User: The target is a DUF5678 domain-containing protein from Nitrososphaeria.

Target sequence: MPLEIVEKRDIEKLEKLKDNLDWFYSNYKYFKNYHKNQYIAIKDKRFLDKDIELEKLITRLKIKDYNDSIVIEFVY

Starting antibody Fv, numbered sequentially along each chain: VH: EVQLLESGGGLVQPGGSLRLTCATSGFFFFLYIISWVRQAPGKGLEWVSSYDGTGSDIYYADSVKGRFTISRDNSKSTLSLHMNSLRAEDSALYFCAKSFALRRLARVLFSWGQGTLVTVSS VL: DIQMTQSPSTLSASVGDRVTITCRASQSISSYLAWYQQKPGKAPKLLIYTASTLWSGVPSRFSGSGSGTEFTLTISSLQPDDFATYYCQHPYQIPITFGQGTKVEIK

Here is the predicted structure of the unmutated complex.
Amino acid sequence: MPLEIVEKRDIEKLEKLKDNLDWFYSNYKYFKNYHKNQYIAIKDKRFLDKDIELEKLITRLKIKDYNDSIVIEFVY
Amino acid sequence: EVQLLESGGGLVQPGGSLRLTCATSGFFFFLYIISWVRQAPGKGLEWVSSYDGTGSDIYYADSVKGRFTISRDNSKSTLSLHMNSLRAEDSALYFCAKSFALRRLARVLFSWGQGTLVTVSS
Amino acid sequence: DIQMTQSPSTLSASVGDRVTITCRASQSISSYLAWYQQKPGKAPKLLIYTASTLWSGVPSRFSGSGSGTEFTLTISSLQPDDFATYYCQHPYQIPITFGQGTKVEIK
């Protein structure tokens, strides 16, 4: 297995996760005002779902790993 | 911006114990790796340990294995580093840092706390 | 274990200079290398991942290159904010190791 193929897949996933994380924090003021103390799920630089309880959010979205490039962050 | 906060540092005698905590509001471990990295005064960075939140795997550097352990408290959204049998060479500024659990990019440490100082001296 | 060796240990430079720092891995790590900047009393900051890709918010005067065992960090025109210590790191094989650091000082 060429390392270039493995490297490309890993890099693509990281960049999608980074984009989602960046999107979340660029909108953090909105989330703090309207969704304080909630977990926010982000995919494709868009809001996907939210919940007060992390386990409910994970179960509902069927998240197992980073294969779906979904970021979950908490609103402080 | 992700805000990691280390606490629990201090002055301790050789052979003593200390508990460091890595926390943030809303801190959680699913899909992240949290790593402890230390820096002795005037020295470089040294990886100490990691907690992989996807599989609950824990890794330690050989220099601390058997003396340091990681525990988590999901109800408080914290990760603790329990340090036992402390030695002078454990004196350092201890950082926690965050990365995505992505195989060959697993410890690209994109977010760091400010560090907590541990001094081990007589 | 993979050993990371940086050179030079200390580098004196003036604002506007082109600065090059090198990092060598004891065995091939493909392109899996990260660079960090650290200022005194502060936490490190991620600059570059996968040898050449800039992290968010990092100025374009920073660039990285290399693969296999030899890697470079270049600052094309040094700014006052760039006087700091720089570390390379391989990010996945346990134990995780950093280079010993390169301090960039005012000439």

Reply: Every structure and binding effect discussed here is computed, not measured.

User: The first trial is VH Gly26Trp + Tyr32His + Phe100Tyr. In CDR-H1, Gly26 grazes target Tyr39 and Phe74, and Tyr32 hydrogen-bonds to target Glu73. In CDR-H3, Phe100 rests on target Leu14, Leu17 and Tyr66. Is this worth synthesizing for tighter binding?

Reply: No, it is predicted to bind far worse. The complex has no reliable pose, so contacts cannot explain the loss or single out a mutation.

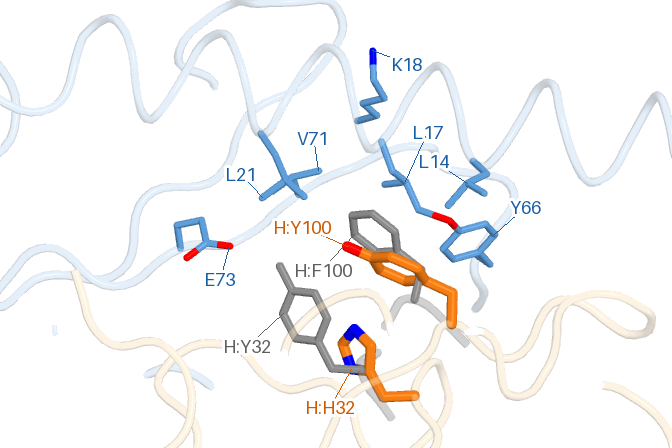
VH Phe100Tyr and Tyr32His near target Leu17 and Glu73, with old side chains gray, new ones orange and target residues blue. Each close-up shows one of several predicted models, with close polar atoms joined by dashes; the description keeps to bonds found in a majority of the models.

User: VH Phe30 in CDR-H1 lies against target Ile58 and Ile63. Should I expect Phe30Tyr to boost binding?

Reply: Yes, a boost is predicted, and this becomes the reference. The tyrosine contacts target Leu54, Ile58 and Ile72, while VH Phe28 gains target Phe74. The ring may sit better in this hydrophobic patch; its hydroxyl shows no hydrogen bond.

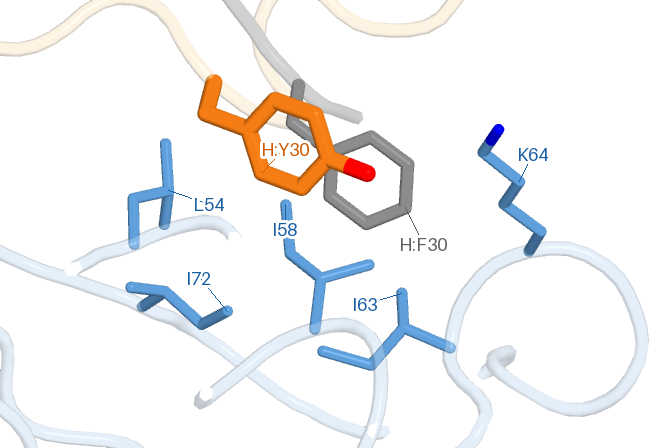
VH Phe30Tyr with target Leu54, Ile58, Ile63 and Ile72.

User: Neighboring VH Leu31 now contacts target Ile72. Rate Leu31Arg as positive, negative or null for affinity.

Reply: Negative, by prediction. Arginine forms a salt bridge with target Asp68, but the Ile72 contact goes, and VH Tyr30 loses target Leu54. An exposed ion pair probably cannot repay the lost hydrophobic packing.

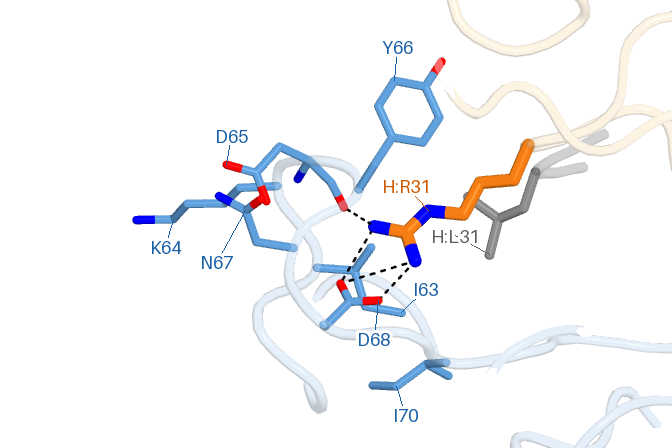
VH Leu31Arg with target Asp68 and Ile70.

User: Is VH Leu31Asn, replacing that same contact with target Ile72, worth making?

Reply: No, its modelled binding is worse. Asparagine only brushes target Leu17, Tyr66, Asp68 and Ile70, and VH Tyr30 slips off target Leu54 and Ile58. A nonpolar residue at 31 may help seat the loop.

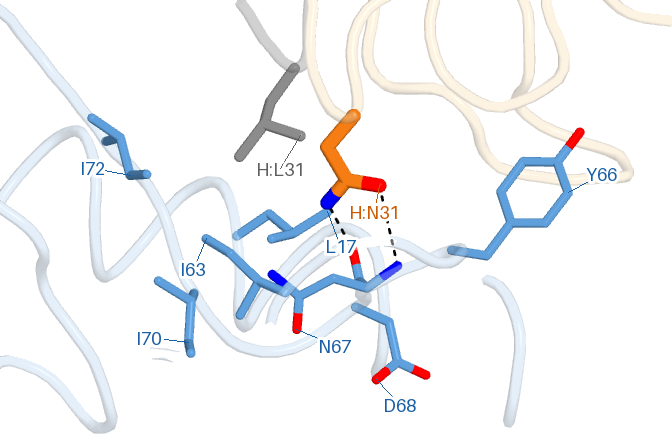
VH Leu31Asn with target Leu17, Tyr66, Asp68 and Ile70.

User: VH Asp52 in CDR-H2 has no stable contact with the target. Should I expect a boost from Asp52Asn?

Reply: No, expect about the same binding, so the reference stays. Asparagine skims target Asp65 and Tyr66, and nearby VH residues gain hydrogen bonds to both. VH Phe28 meanwhile loses target Ile72, Glu73 and Phe74, which may cancel the gain.

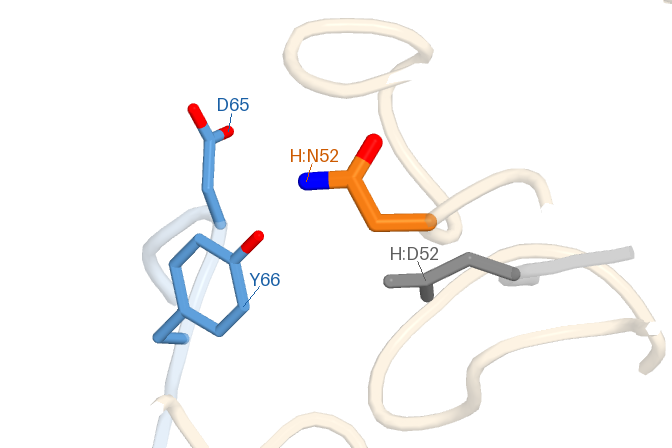
VH Asp52Asn with target Asp65 and Tyr66.

User: VH Leu105 in CDR-H3 sits against Asp10 and Leu14 on a target helix. How does Leu105Met rate?

Reply: Negative for predicted affinity. Methionine holds no lasting contact, and the binder shifts, taking VH Phe28 off target Tyr39, Leu54 and Ile72. Leucine's compact, branched shape may anchor the loop better.

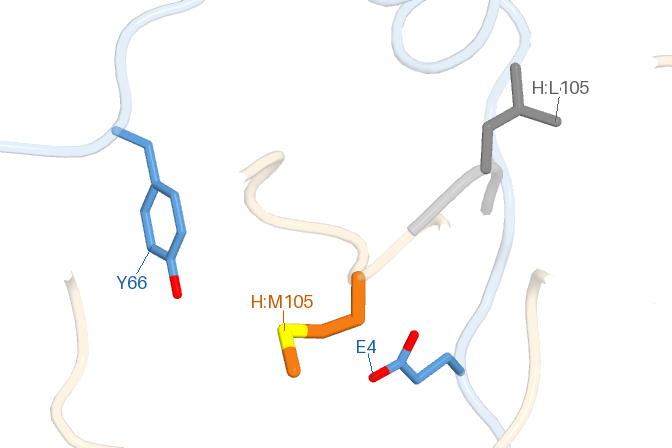
VH Leu105Met with target Glu4 and Tyr66, the old binder overlaid on the new pose.

User: Next is VH Phe28Ser + Thr54Asn with VL Thr53Arg. Phe28 in CDR-H1 covers target Tyr39, Leu54, Ile72, Glu73 and Phe74. Thr54 in CDR-H2 has no steady partner, and Thr53 in CDR-L2 just reaches target Glu15. Worth synthesizing?

Reply: Yes, it is predicted to bind better, and all three mutations enter the reference. VL Arg53 lies against target Ile11 and forms a salt bridge with Glu15. VH Ser28 keeps only target Leu54, VH Asn54 grazes target Asp65, and VH Ser25 and Asp57 gain hydrogen bonds to target Tyr76 and Tyr66, respectively. Arginine's long stem and charged tip suit a hydrophobic spot beside an acid, but no mutation can be credited alone.

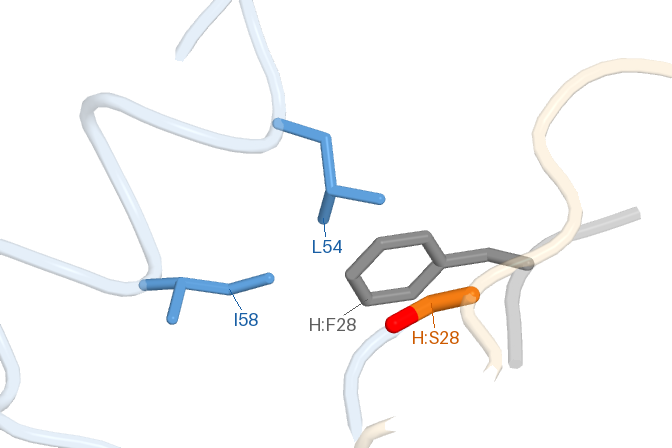
VH Phe28Ser with target Leu54 and Ile58, the old binder overlaid on the new pose.

User: Given that light touch between VH Asn54 and target Asp65, should I expect Asn54Leu to help?

Reply: No, expect a decline in binding. Leucine reaches target Tyr66, but the hydrogen bonds from VH Asp57 and Ser25 disappear. A hydrophobic side chain may fit poorly beside this charged target loop.

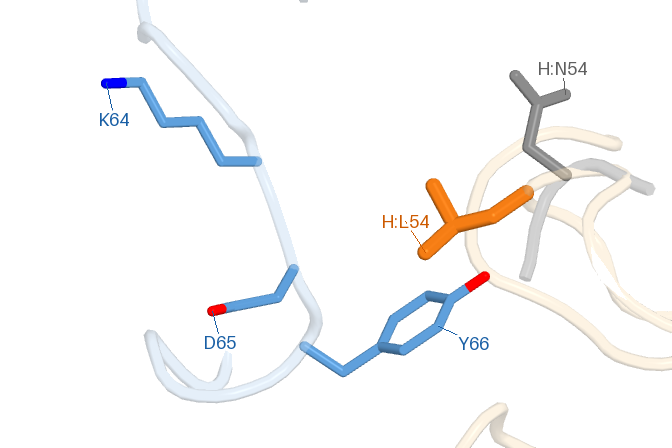
VH Asn54Leu with target Lys64, Asp65 and Tyr66.

User: Rate VH Tyr32Pro + Phe100Trp + Arg103Tyr. Tyr32 bonds to target Glu73. In CDR-H3, Phe100 now contacts target Leu17, Lys18 and Leu21, and Arg103 contacts target Tyr66.

Reply: Negative, in the prediction. Tryptophan keeps those partners and adds target Tyr66, but proline cannot donate the bond to Glu73, and VH Tyr103 only skims target Asp10. The backbone hydrogen bond between VH Ala101 and target Asn67 also goes. These losses may outweigh the larger ring.

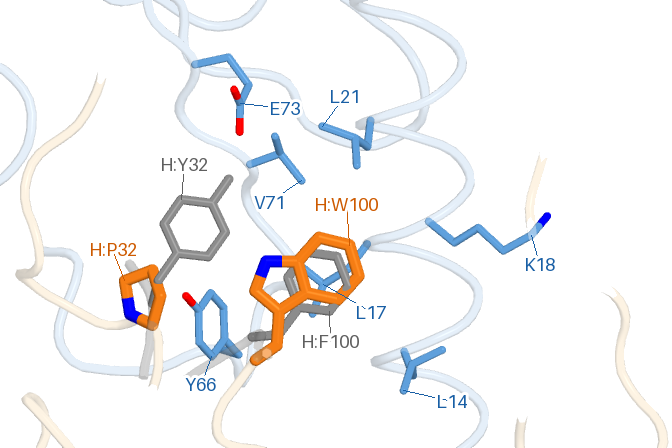
VH Phe100Trp and Tyr32Pro with target Leu17, Leu21, Tyr66 and Glu73.

User: Is VH Gly53Ala + Asn54Tyr with VL Thr50Ser worth making? Gly53 in CDR-H2 brushes target Asp65 and Tyr66, Asn54 brushes Asp65, and Thr50 in CDR-L2 contacts target Ile11.

Reply: No, weaker binding is predicted. VH Tyr54 spreads across target Ile63 to Tyr66 and bonds to the Asp65 backbone, VH Ala53 makes no steady contact, and VL Ser50 keeps Ile11. The bonds from VH Asp57 and Ala101 vanish, so added bulk may disturb the fit against this loop.

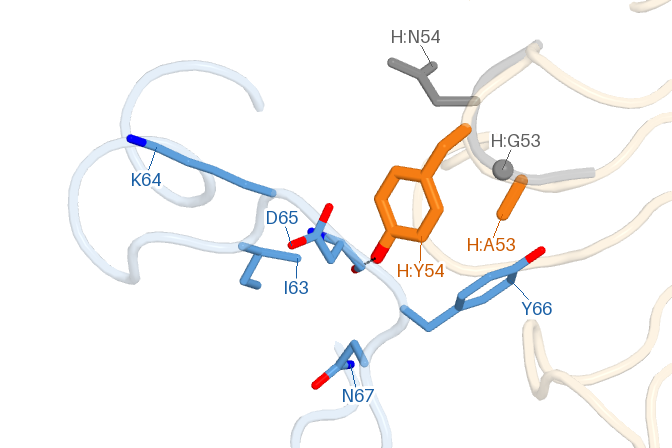
VH Asn54Tyr and Gly53Ala with target Ile63 through Asn67.

User: Should I expect a boost from VH Tyr32Arg + Phe100Val with VL Ser30Arg? Tyr32 bonds to target Glu73, Phe100 spans target Leu17, Lys18 and Leu21, and Ser30 in CDR-L1 grazes target Leu3 and Glu7.

Reply: No, expect a steep decline in binding. VH Arg32 pairs with Glu73 and VL Arg30 with Glu7, but VH Lys98 loses its own Glu73 salt bridge, and valine retains only Leu17. The new charges probably cannot offset a poorly covered hydrophobic patch.

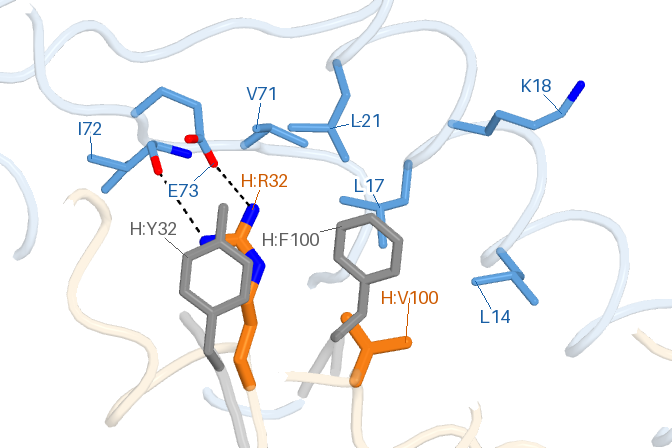
VH Phe100Val and Tyr32Arg with target Leu17, Leu21 and Glu73.

User: Rate VH Gly53Asn + Leu105Phe with VL Tyr49Trp. Gly53 skims target Asp65 and Tyr66, and Leu105 contacts target Asp10, Ile11 and Leu14. Framework Tyr49 lies along target Leu14, Glu15 and Lys18, hydrogen-bonding to Glu15.

Reply: Strongly negative for predicted affinity. VH Asn53 finds no partner, and VH Phe105 keeps leucine's contacts. VL Trp49 reaches Ile11 but loses Lys18 and the Glu15 bond, while VH Phe100 leaves target Lys18 and Leu21. Two larger rings may crowd the helix.

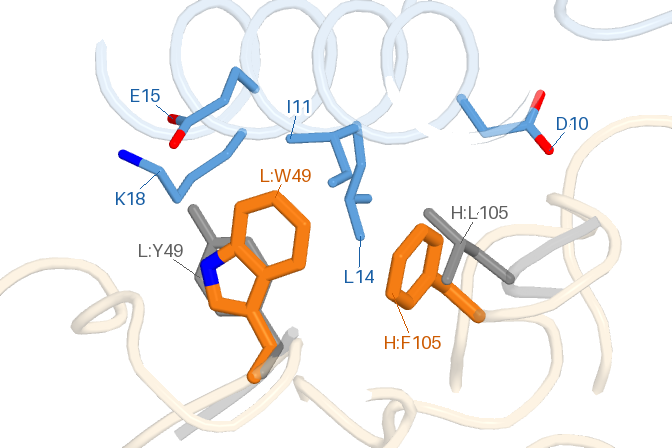
VL Tyr49Trp and VH Leu105Phe with target Ile11, Leu14, Glu15 and Lys18.

User: VH Leu31 still contacts target Ile72. Is Leu31Arg worth making on the current reference?

Reply: No, it is again predicted to bind worse. Arginine pairs with target Asp68 and bonds to the backbone of Asp65, Asp68 and Ile70, but VH Asp57 and Ala101 lose their bonds. It may compete with them for the same loop, besides giving up leucine's packing.

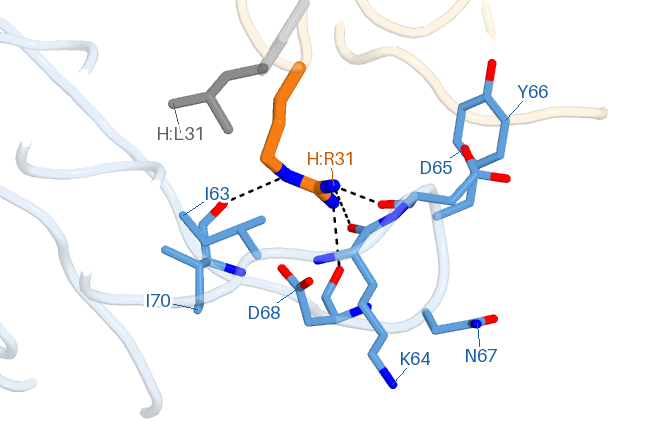
VH Leu31Arg with target Asp65, Asp68 and Ile70.

User: Should I expect VH Tyr30Phe + Phe110Val with VL Arg53Ser to help? Tyr30 contacts target Ile58, Phe110 in CDR-H3 contacts target Leu21, and Arg53 holds target Ile11 and Glu15.

Reply: No, expect much weaker binding. VH Phe30 touches Ile58 and Ile63, but valine falls short of Leu21, and serine gives up Ile11 and the salt bridge. Two earlier substitutions are undone and a hydrophobic contact is removed, so each could contribute.

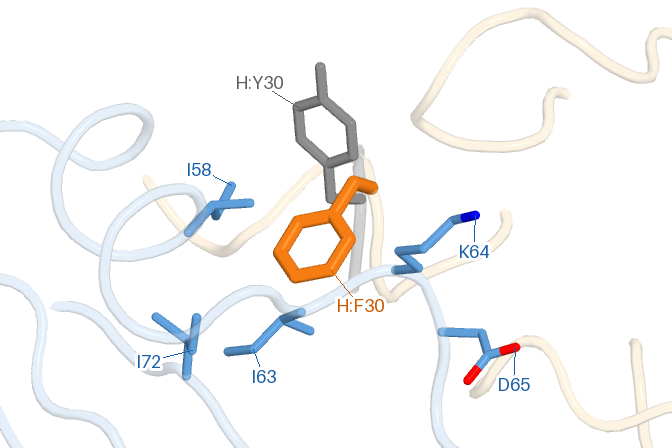
VH Tyr30Phe with target Ile58 and Ile63.

User: Rate VH Leu102Gln + Leu105Tyr with VL Ser30Asn. In CDR-H3, Leu102 contacts target Leu14, Leu17 and Asp68, and Leu105 contacts target Asp10, Ile11 and Leu14. Ser30 brushes target Leu3 and Glu7.

Reply: Strongly negative, by prediction. Glutamine keeps Leu17 and bonds to the target Ile70 backbone, tyrosine only grazes Asp10, and asparagine meets Glu7. Both VH positions lose target Leu14, which likely costs more than one hydrogen bond returns.

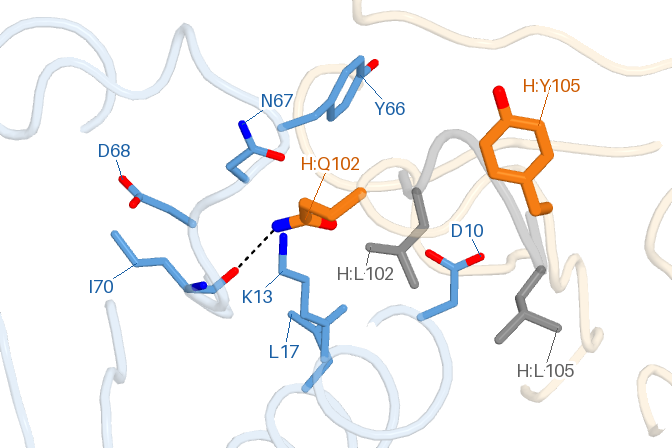
VH Leu102Gln and Leu105Tyr with target Asp10, Leu17 and Ile70.

User: Is VH Phe100Leu alone worth synthesizing, given the ring's contacts with target Leu17, Lys18 and Leu21?

Reply: No, modelled binding is far worse. Leucine touches target Leu17 and Tyr66 but misses Lys18 and Leu21. Hydrophobicity alone seems insufficient here; the site probably needs the reach and flat face of the ring.

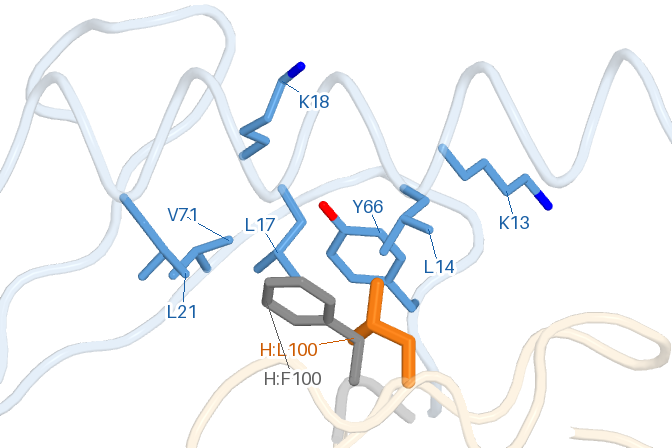
VH Phe100Leu with target Leu17, Lys18, Leu21 and Tyr66.

User: Should I expect a boost from VH Ser28Trp with VL Ser30Lys + Ser56Asn? Ser28 contacts target Leu54, Ser30 skims target Leu3 and Glu7, and Ser56 in CDR-L2 hydrogen-bonds to target Lys18 and Asp22.

Reply: No, expect binding to decline. Tryptophan adds target Tyr39 and Glu73, and lysine touches Glu7 without a salt bridge. Asparagine loses the bond to Asp22, and VH Ser25 loses its bond to target Tyr76. Bulk at VH 28 may displace the loop, though its effect is not isolated.

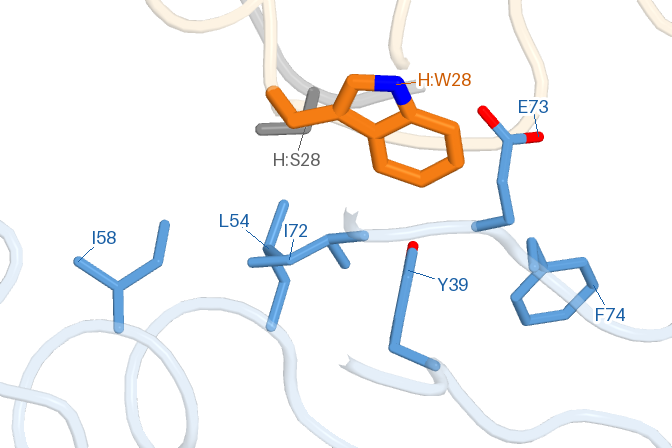
VH Ser28Trp with target Tyr39, Leu54 and Glu73.

User: Which design is best overall, and what does this target want?

Reply: The best carries VH Phe28Ser + Phe30Tyr + Thr54Asn with VL Thr53Arg. It is predicted to bind far better than the start, with a confidently modelled interface.

Final sequence: VH: EVQLLESGGGLVQPGGSLRLTCATSGFSFYLYIISWVRQAPGKGLEWVSSYDGNGSDIYYADSVKGRFTISRDNSKSTLSLHMNSLRAEDSALYFCAKSFALRRLARVLFSWGQGTLVTVSS VL: DIQMTQSPSTLSASVGDRVTITCRASQSISSYLAWYQQKPGKAPKLLIYTASRLWSGVPSRFSGSGSGTEFTLTISSLQPDDFATYYCQHPYQIPITFGQGTKVEIK

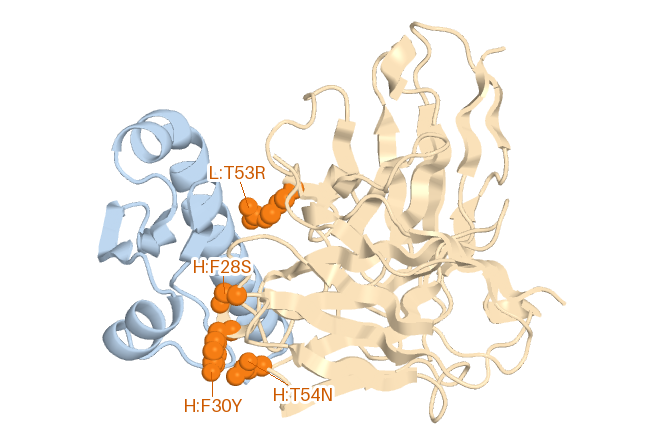
The final complex, with the target pale blue, the binder pale orange and side chains that differ from the start as orange spheres.

The predictions favor hydrophobic coverage of target Ile11, Leu14, Leu17 and Leu21, using phenylalanine at VH 100 and leucine at VH 105, backed by VH Leu102 and Phe110. On target Ile58 and Ile72, they favor VH Tyr30 and Leu31. Single mutations support the choices at VH 30, 31, 100 and 105, and polar asparagine over leucine at VH 54.

Evidence for the other positions comes from combined mutations and contacts. VL Tyr49 and Arg53 engage target Glu15, VL Ser56 bonds to target Lys18 and Asp22, and VH Tyr32 and Lys98 hold target Glu73. A small serine suffices at VH 28.

The predictions argue against shrinking VH Phe100, adding bulk at VH 54, or trading hydrophobic packing for a new salt bridge or hydrogen bond.